# Reshaping a nanobody against ribosomal protein S12

The nanobody in this study covers a mostly helical surface of ribosomal protein S12 from Paenibacillus, where aliphatic and aromatic side chains lie among polar and charged ones.

Target sequence: MLEQYPVEIWNGGKIHRINNSVIHLMRGQVYNIDGQSFFTFGGAASHDKEYRKEGKSWWRREMPSPEEYIEGLSNLEKADWKVDYIITHTCSTKALDFIKAQLNIHMDADEMHSYFKEMEQKLDYKQWYFGHFHHNFELPNKMRLLYTDMIRIY

Starting nanobody: EVQLVESGGRLVRTGGSLRLSCAASGFTSPINVMGWFRQAPGKEREVVAAISRSRRFIWHADFVKGRFTISRDNAKNTVYLQMNSLKPEDTAVYYCAAVVNEPIGGREVQYLYWGQGTQVTVSS

Modelled complex:
């Protein structure tokens, strides 16, 4: 669906422009917004791939392509591994472990969580925001899980 | 002309070791990230490891962690993949990749370049 919209450069990174008021921030991009740098990386794996029956519609996987992973690293290298804010849909392996303990849930880590684990260790950032887990709380290492809260970043 | 030339792929026995090299030539801009990818027959291409120019970021996919090590020689514009404890599942064509930003018309445009691949076959 999003691939049908044109890709353009907006504030230093790639977007899909949906209309004059709505844009989609693409994976692995660094944007400069009001003098603050933002690294964005959306999407998460689907959990329903094994509930296929009678040859009908299957699970959907939204894992990044090899190209998206590499582009993200290149953009961070260009930014000297320092951004002001990180915005992702899901989280690092360490944050996942914290969430699993807090919410008493089971969820397997995947390649994207591992990718973010390495970033958590190497990236200099002020705050990391993410969603997916339908809760609002703060986590260690300057991370914040959002669901229904509205917050001011800067 | 820019080129990425992989070498070192061959047949090895399970438990064996192999070192892949990828020499980059013809690039006029710094190569921000170099990486190794692989594709087995009937499967999608997947990332194996990546390394930034500064070496600030070194990443190995979970399925090779502890067994494979990526490294980089910036003076030679060469990336390496040391592959230890090889398994039949590691059989694939291994591709080198490089990401550069090039100035075009006052903009920076990001390009991803691929090598032609080198075959690694791990026998029982």
């Amino acid at each position: 669906m999003l691939e049908q919209y044109p890709v353009e450069i907006w504030n230093g990174g790639k977007i899909h422009r949906i209309n004059n008021s709505v844009i989609h921030l693409m994976r692995g991009q660094v944007y400069n917004i009001d003098g603050q740098s933002f690294f964005t990386f959306g999407g998460a794996a689907s959990h329903d791939k094994e509930y296929r029956k009678e040859g009908k519609s299957w699970w959907r996987r939204e894992m990044p392509s090899p190209e998206e992973y590499i582009e993200g690293l290149s953009n961070l290298e260009k930014a000297d591994w320092k951004v002001d804010y990180i915005i992702t849909h899901t989280c690092s392996t360490k944050a996942l472990d914290f969430i699993k303990a807090q919410l008493n849930i089971h969820m397997d880590a995947d390649e994207m969580h591992s990718y973010f684990k390495e970033m958590e260790q190497k990236l200099d950032y002020k705050q990391w925001y993410f969603g997916h887990f339908h809760h609002n709380f703060e986590l260690p290492n300057k991370m914040r899980l959002l669901y229904t809260d509205m917050i001011r970043i800067y | 002309e820019v080129q990425l030339v992989e070498s070192g792929g061959r047949l090895v026995r399970t438990g064996g070791s192999l070192r892949l090299s990828c020499a980059a030539s013809g690039f006029t801009s710094p190569i921000n990230v170099m990486g190794w990818f692989r594709q087995a027959p009937g499967k999608e291409r997947e990332v194996v490891a990546a390394i930034s120019r500064s070496r600030r970021f070194i990443w190995h996919a979970d399925f090779v962690k502890g067994r494979f090590t990526i490294s980089r020689d910036n003076a030679k514009n060469t990336v390496y993949l040391q592959m230890n404890s090889l398994k039949p599942e590691d059989t694939a064509v291994y591709y080198c990749a490089a990401v550069v930003n090039e100035p075009i018309g006052g903009r920076e445009v990001q390009y991803l370049y691929w090598g032609q691949g080198t075959q690694v076959t791990v026998s029982s």

All structures and outcomes here are computed predictions, untested by experiment. Residues are numbered sequentially along each chain, not by an antibody scheme. Each step makes replacements in the baseline, the best binder design so far.

## 1. Positions 52 and 99

The variant with S to N at position 52 and V to I at position 99 is predicted to bind far worse. In the baseline, binder S52 hydrogen-bonds to target E77, and binder V99 rests against target I70 and S74. Larger side chains may crowd these sites, but the variant has no reliable modelled placement to confirm this.

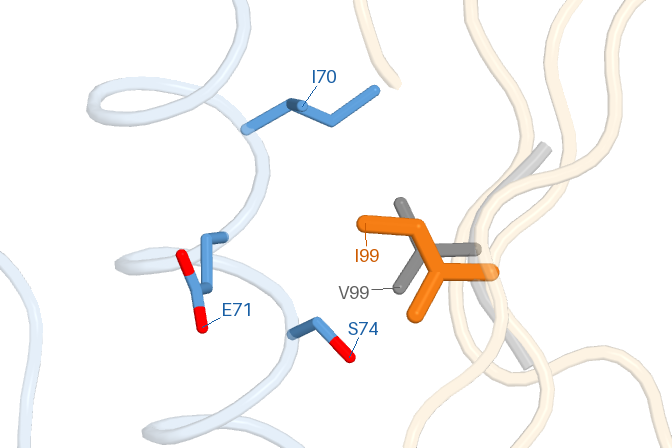
V to I at position 99 (old side chain gray, new orange), with target I70, E71 and S74 in blue. The close-ups each come from a single predicted structure, whose polar contacts are dashed; the text counts only contacts that most of the models share.

## 2. Positions 32, 53, 57 and 59

Next to the baseline, a variant with N to Y at position 32, R to H at 53, F to E at 57 and W to N at 59 has far weaker predicted binding. Binder F57 and W59 normally cover a patch including target Y69, L73, W81 and Y115. Polar replacements plausibly suit it poorly, and no convincing complex emerges.

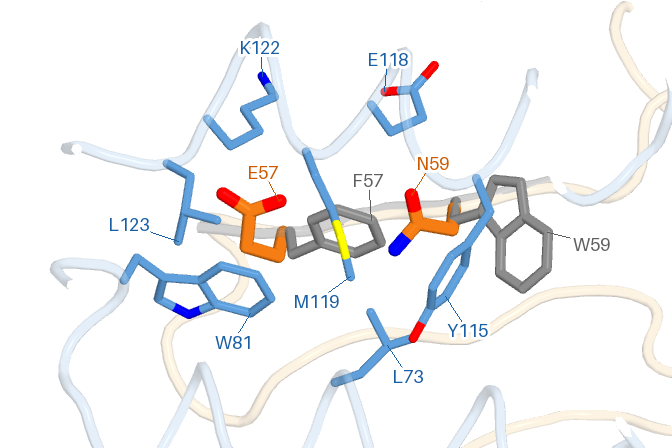
F to E at position 57 and W to N at 59, overlaid on the baseline pose near target L73, W81 and Y115.

## 3. Positions 33 and 53

On this prediction, V to E at position 33 and R to D at 53 would make binding far weaker. Binder V33 touches target I70 and L73, while the backbone of binder R53 bonds to target E77. The new arrangement is uncertain, but carboxylates seem ill-suited to such nonpolar and acidic neighbours.

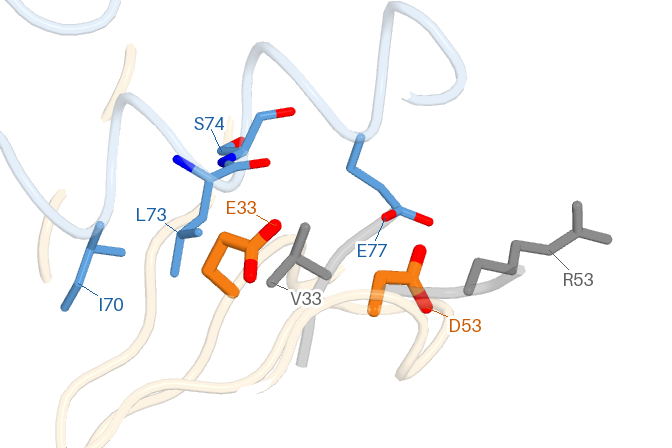
V to E at position 33 and R to D at 53, with target I70, L73 and E77.

## 4. Positions 33, 56, 57 and 111

Combining V to E at position 33, R to I at 56, F to M at 57 and Y to K at 111 is expected to lower affinity greatly. Binder R56 can no longer pair with target D80, and E33 again risks burying a charge. Without a dependable structure, the cause stays open.

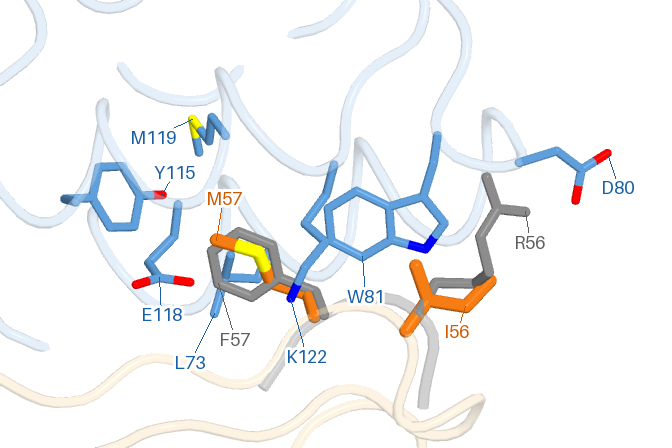
F to M at position 57 and R to I at 56, with target L73, D80 and W81.

## 5. Positions 59 and 110

With W to Y at position 59 and Q to T at 110, the binder's modelled hold loosens sharply, leaving its placement unclear. Tyrosine may cover target Y69 and Y115 less fully, and threonine may be too short for glutamine's hydrogen bonds to target S74 and N75.

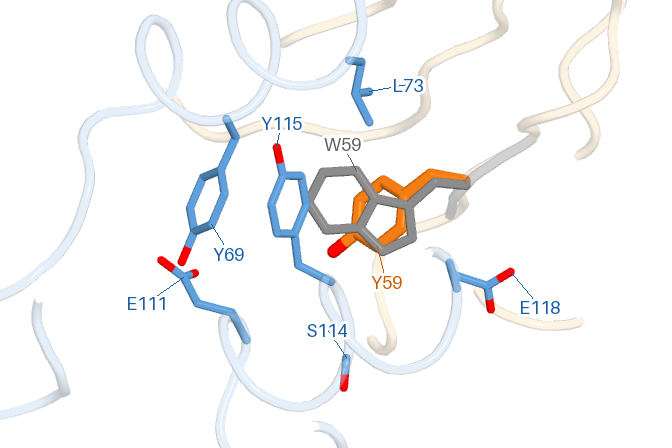
W to Y at position 59, with target Y69, Y115 and E118.

## 6. Positions 32 and 52

The variant with N to E at position 32 and S to N at 52 is predicted to bind far worse. Both original residues touch target E77. Charge repulsion or crowding there could explain why no clear binding mode appears.

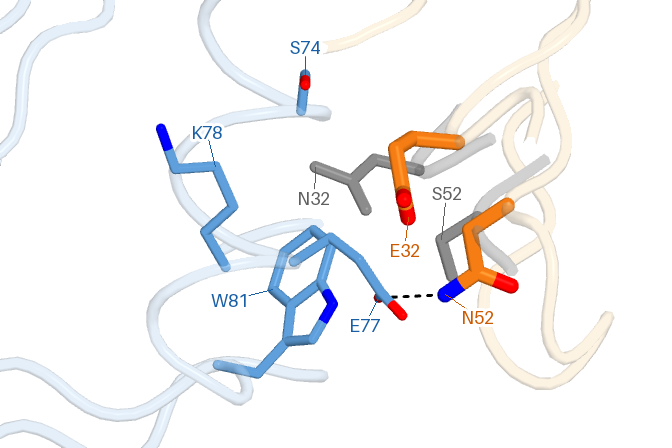
N to E at position 32 and S to N at 52, with target S74 and E77.

## 7. Positions 52 and 110

Against the baseline, S to I at position 52 with Q to R at 110 gives far poorer computed binding and no trustworthy geometry. Isoleucine cannot keep serine's hydrogen bond to target E77, and arginine may fit awkwardly beside target S74 and N75.

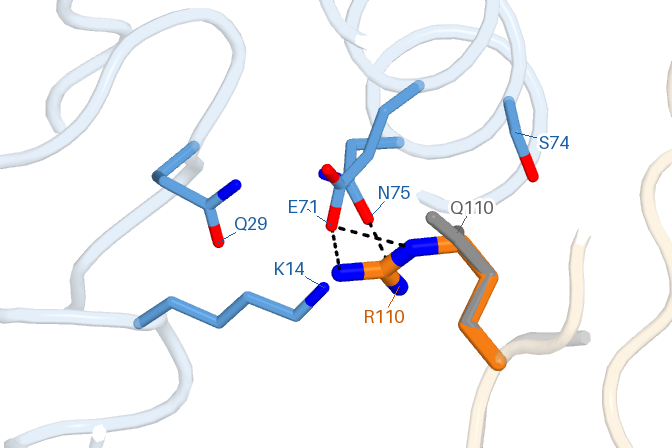
Q to R at position 110, with target E71, S74 and N75.

## 8. Positions 32 and 54

As modelled, N to R at position 32 and S to R at 54 would make binding weaker. Binder R54 gains salt bridges to target E77 and D80, but hydrogen bonds vanish from binder position 32 to target S74 and from binder Q110 to target N75. Surface charge pairs, which compete with water, may not repay those losses.

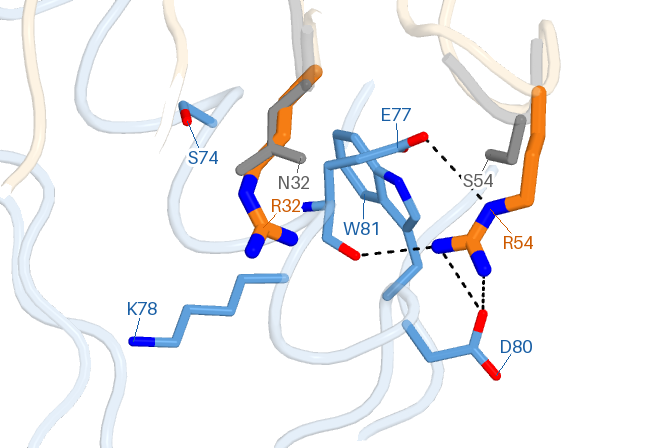
N to R at position 32 and S to R at 54, with target S74, E77 and D80.

## 9. Positions 54 and 58

S to H at position 54 with I to K at 58 is expected to lower affinity. Binder H54 keeps the backbone hydrogen bond to target E77 but lacks serine's side-chain bond. That loss seems the likelier cause, since either residue at 58 only grazes target E118.

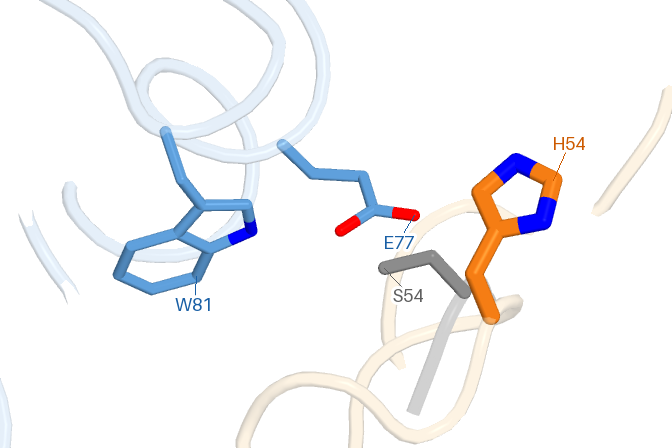
S to H at position 54, with target E77 and W81.

## 10. Positions 32, 33, 57 and 59

With N to H at position 32, V to L at 33, F to V at 57 and W to M at 59, the predicted hold is about unchanged, and the baseline stays. Binder H32 still bonds to target S74, L33 keeps valine's contacts, and M59 lies against target L73 and Y115. Binder V57 trades broad packing for a backbone bond to target K122. Elsewhere, binder S54 loses its bonds to target E77, while binder D62 pairs with target K117. Gains and losses apparently cancel.

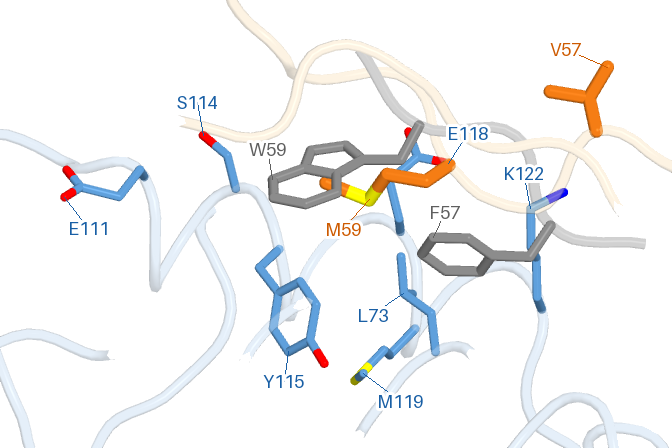
W to M at position 59 and F to V at 57, with target L73, Y115 and K122.

## 11. Positions 32 and 57

The variant with N to Q at position 32 and F to Y at 57 is predicted to bind worse. Both replacements look conservative, yet binder Q32 loses the hydrogen bond to target S74, and binder Y57 retains only target W81 among phenylalanine's partners. Either could be responsible.

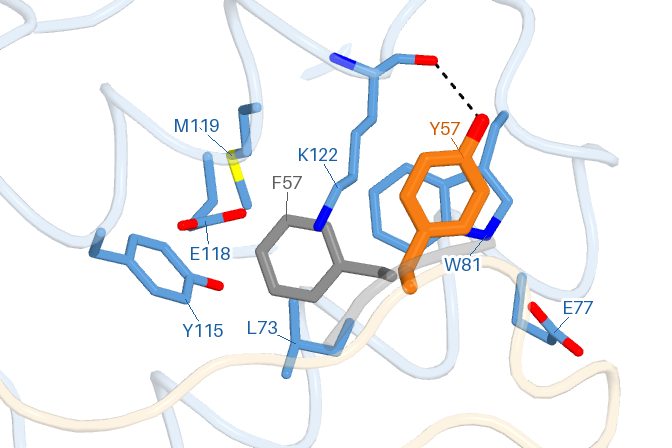
F to Y at position 57, with target L73, W81 and M119.

## 12. Positions 32 and 56

Next to the baseline, the variant with N to T at position 32 and R to K at 56 binds better in the model, and both replacements carry forward. Binder T32 keeps the bond to target S74, and binder K56 the salt bridge to target D80. New hydrogen bonds from binder W59 and N101 to target S114 and S74, respectively, suggest an indirect benefit.

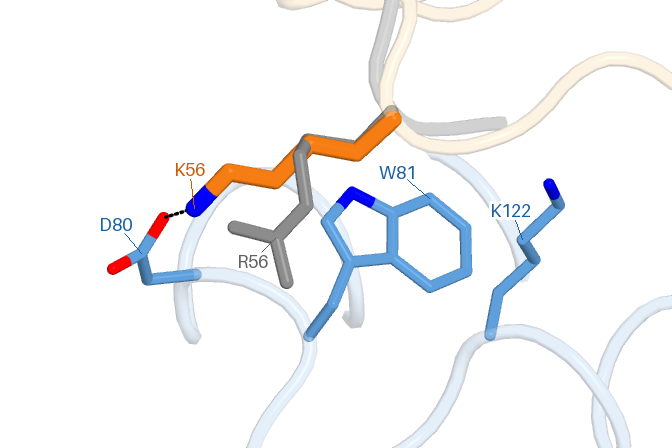
R to K at position 56, with target D80, W81 and K122.

## 13. Positions 33 and 52

On this prediction, V to F at position 33 and S to L at 52 would make binding far weaker, with no settled complex. The ring may be too bulky against target I70 and L73, and leucine lacks the hydroxyl that bonds to target E77.

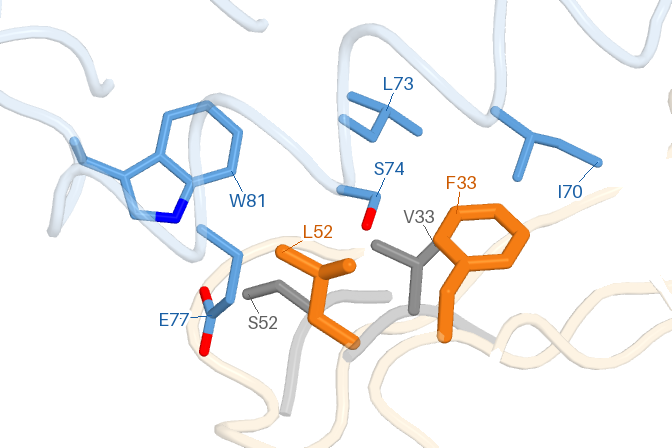
V to F at position 33 and S to L at 52, with target I70, L73 and E77.

## 14. Positions 52, 56, 59 and 112

Together, S to M at position 52, K to W at 56, W to S at 59 and L to K at 112 are expected to lower affinity greatly. They remove polar partners of target E77 and D80, along with the ring covering target Y69 and Y115. The variant cannot be placed reliably enough to separate these effects.

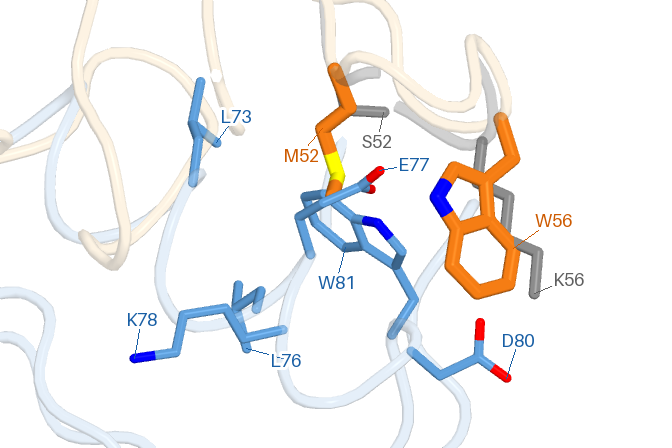
K to W at position 56 and S to M at 52, overlaid on the baseline pose near target E77, D80 and W81.

## 15. Positions 57 and 112

With F to M at position 57 and L to I at 112, the predicted hold tightens, and both join the baseline. Flexible, nonpolar M57 keeps all of phenylalanine's partners, while binder I112 reaches target I70 as well as E67. Binder V47 also settles against target P66 and Y69, so closer packing may explain the gain.

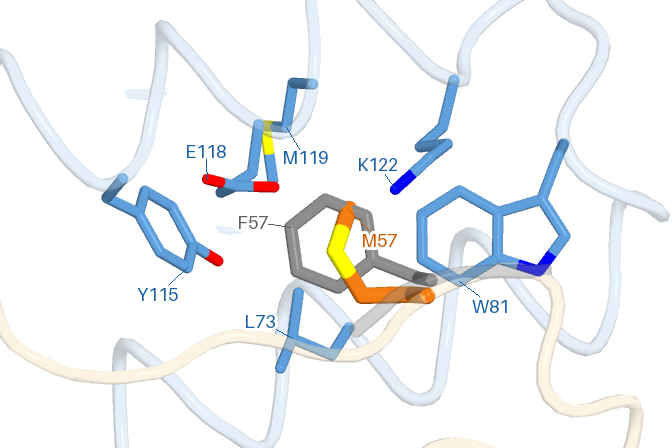
F to M at position 57, with target L73, W81, E118, M119 and K122.

## 16. Positions 50, 56, 101 and 111

The variant with A to L at position 50, K to I at 56, N to F at 101 and Y to K at 111 is predicted to bind better, and all four are kept. Where alanine scarcely reaches the surface, binder L50 meets target Y69, I70 and L73. Binder I56 adds contact with target K122, and binder F101 extends from target K78 to S74 and N75. Binder K111 makes no lasting contact. Added nonpolar coverage probably helps, though no replacement is tested alone.

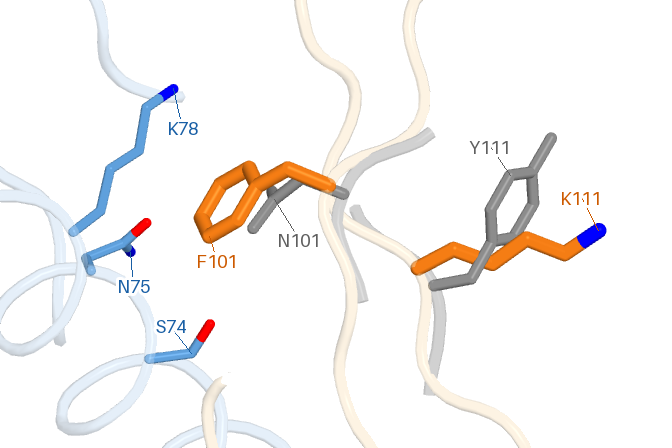
N to F at position 101 and Y to K at 111, with target S74, N75 and K78.

## What the predictions favor

The best design combines steps 12, 15 and 16. Its interface is confidently modelled, and its predicted binding is far better than at the start.

Final sequence: EVQLVESGGRLVRTGGSLRLSCAASGFTSPITVMGWFRQAPGKEREVVALISRSRIMIWHADFVKGRFTISRDNAKNTVYLQMNSLKPEDTAVYYCAAVVFEPIGGREVQKIYWGQGTQVTVSS

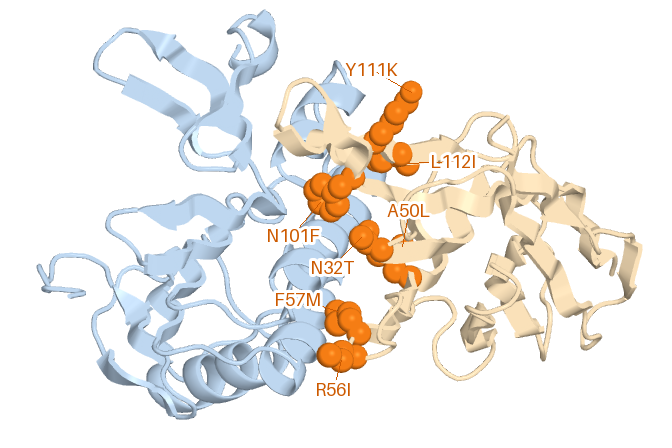
The final complex, with the target pale blue, the binder pale orange and the changed side chains as orange spheres.

The predictions favor a nonpolar core: binder V33, F37, V47, L50 and V99 over target P66, Y69, I70 and L73, extended by binder I56, M57 and W59 toward target W81 and Y115. Binder F101 and I112 add further packing.

Beside this core they favor small hydrogen-bonding side chains, with binder T32 on target S74 and binder S52 and S54 on target E77. The longer binder Q110 bonds to target S74 and N75, while binder E44 and E108 pair with target R60 and K78.

They discourage charge or an aromatic ring at binder position 33, larger residues at 52 or 54, and more polar ones at 57 or 59. Because every replacement comes in combination, these preferences remain inferences.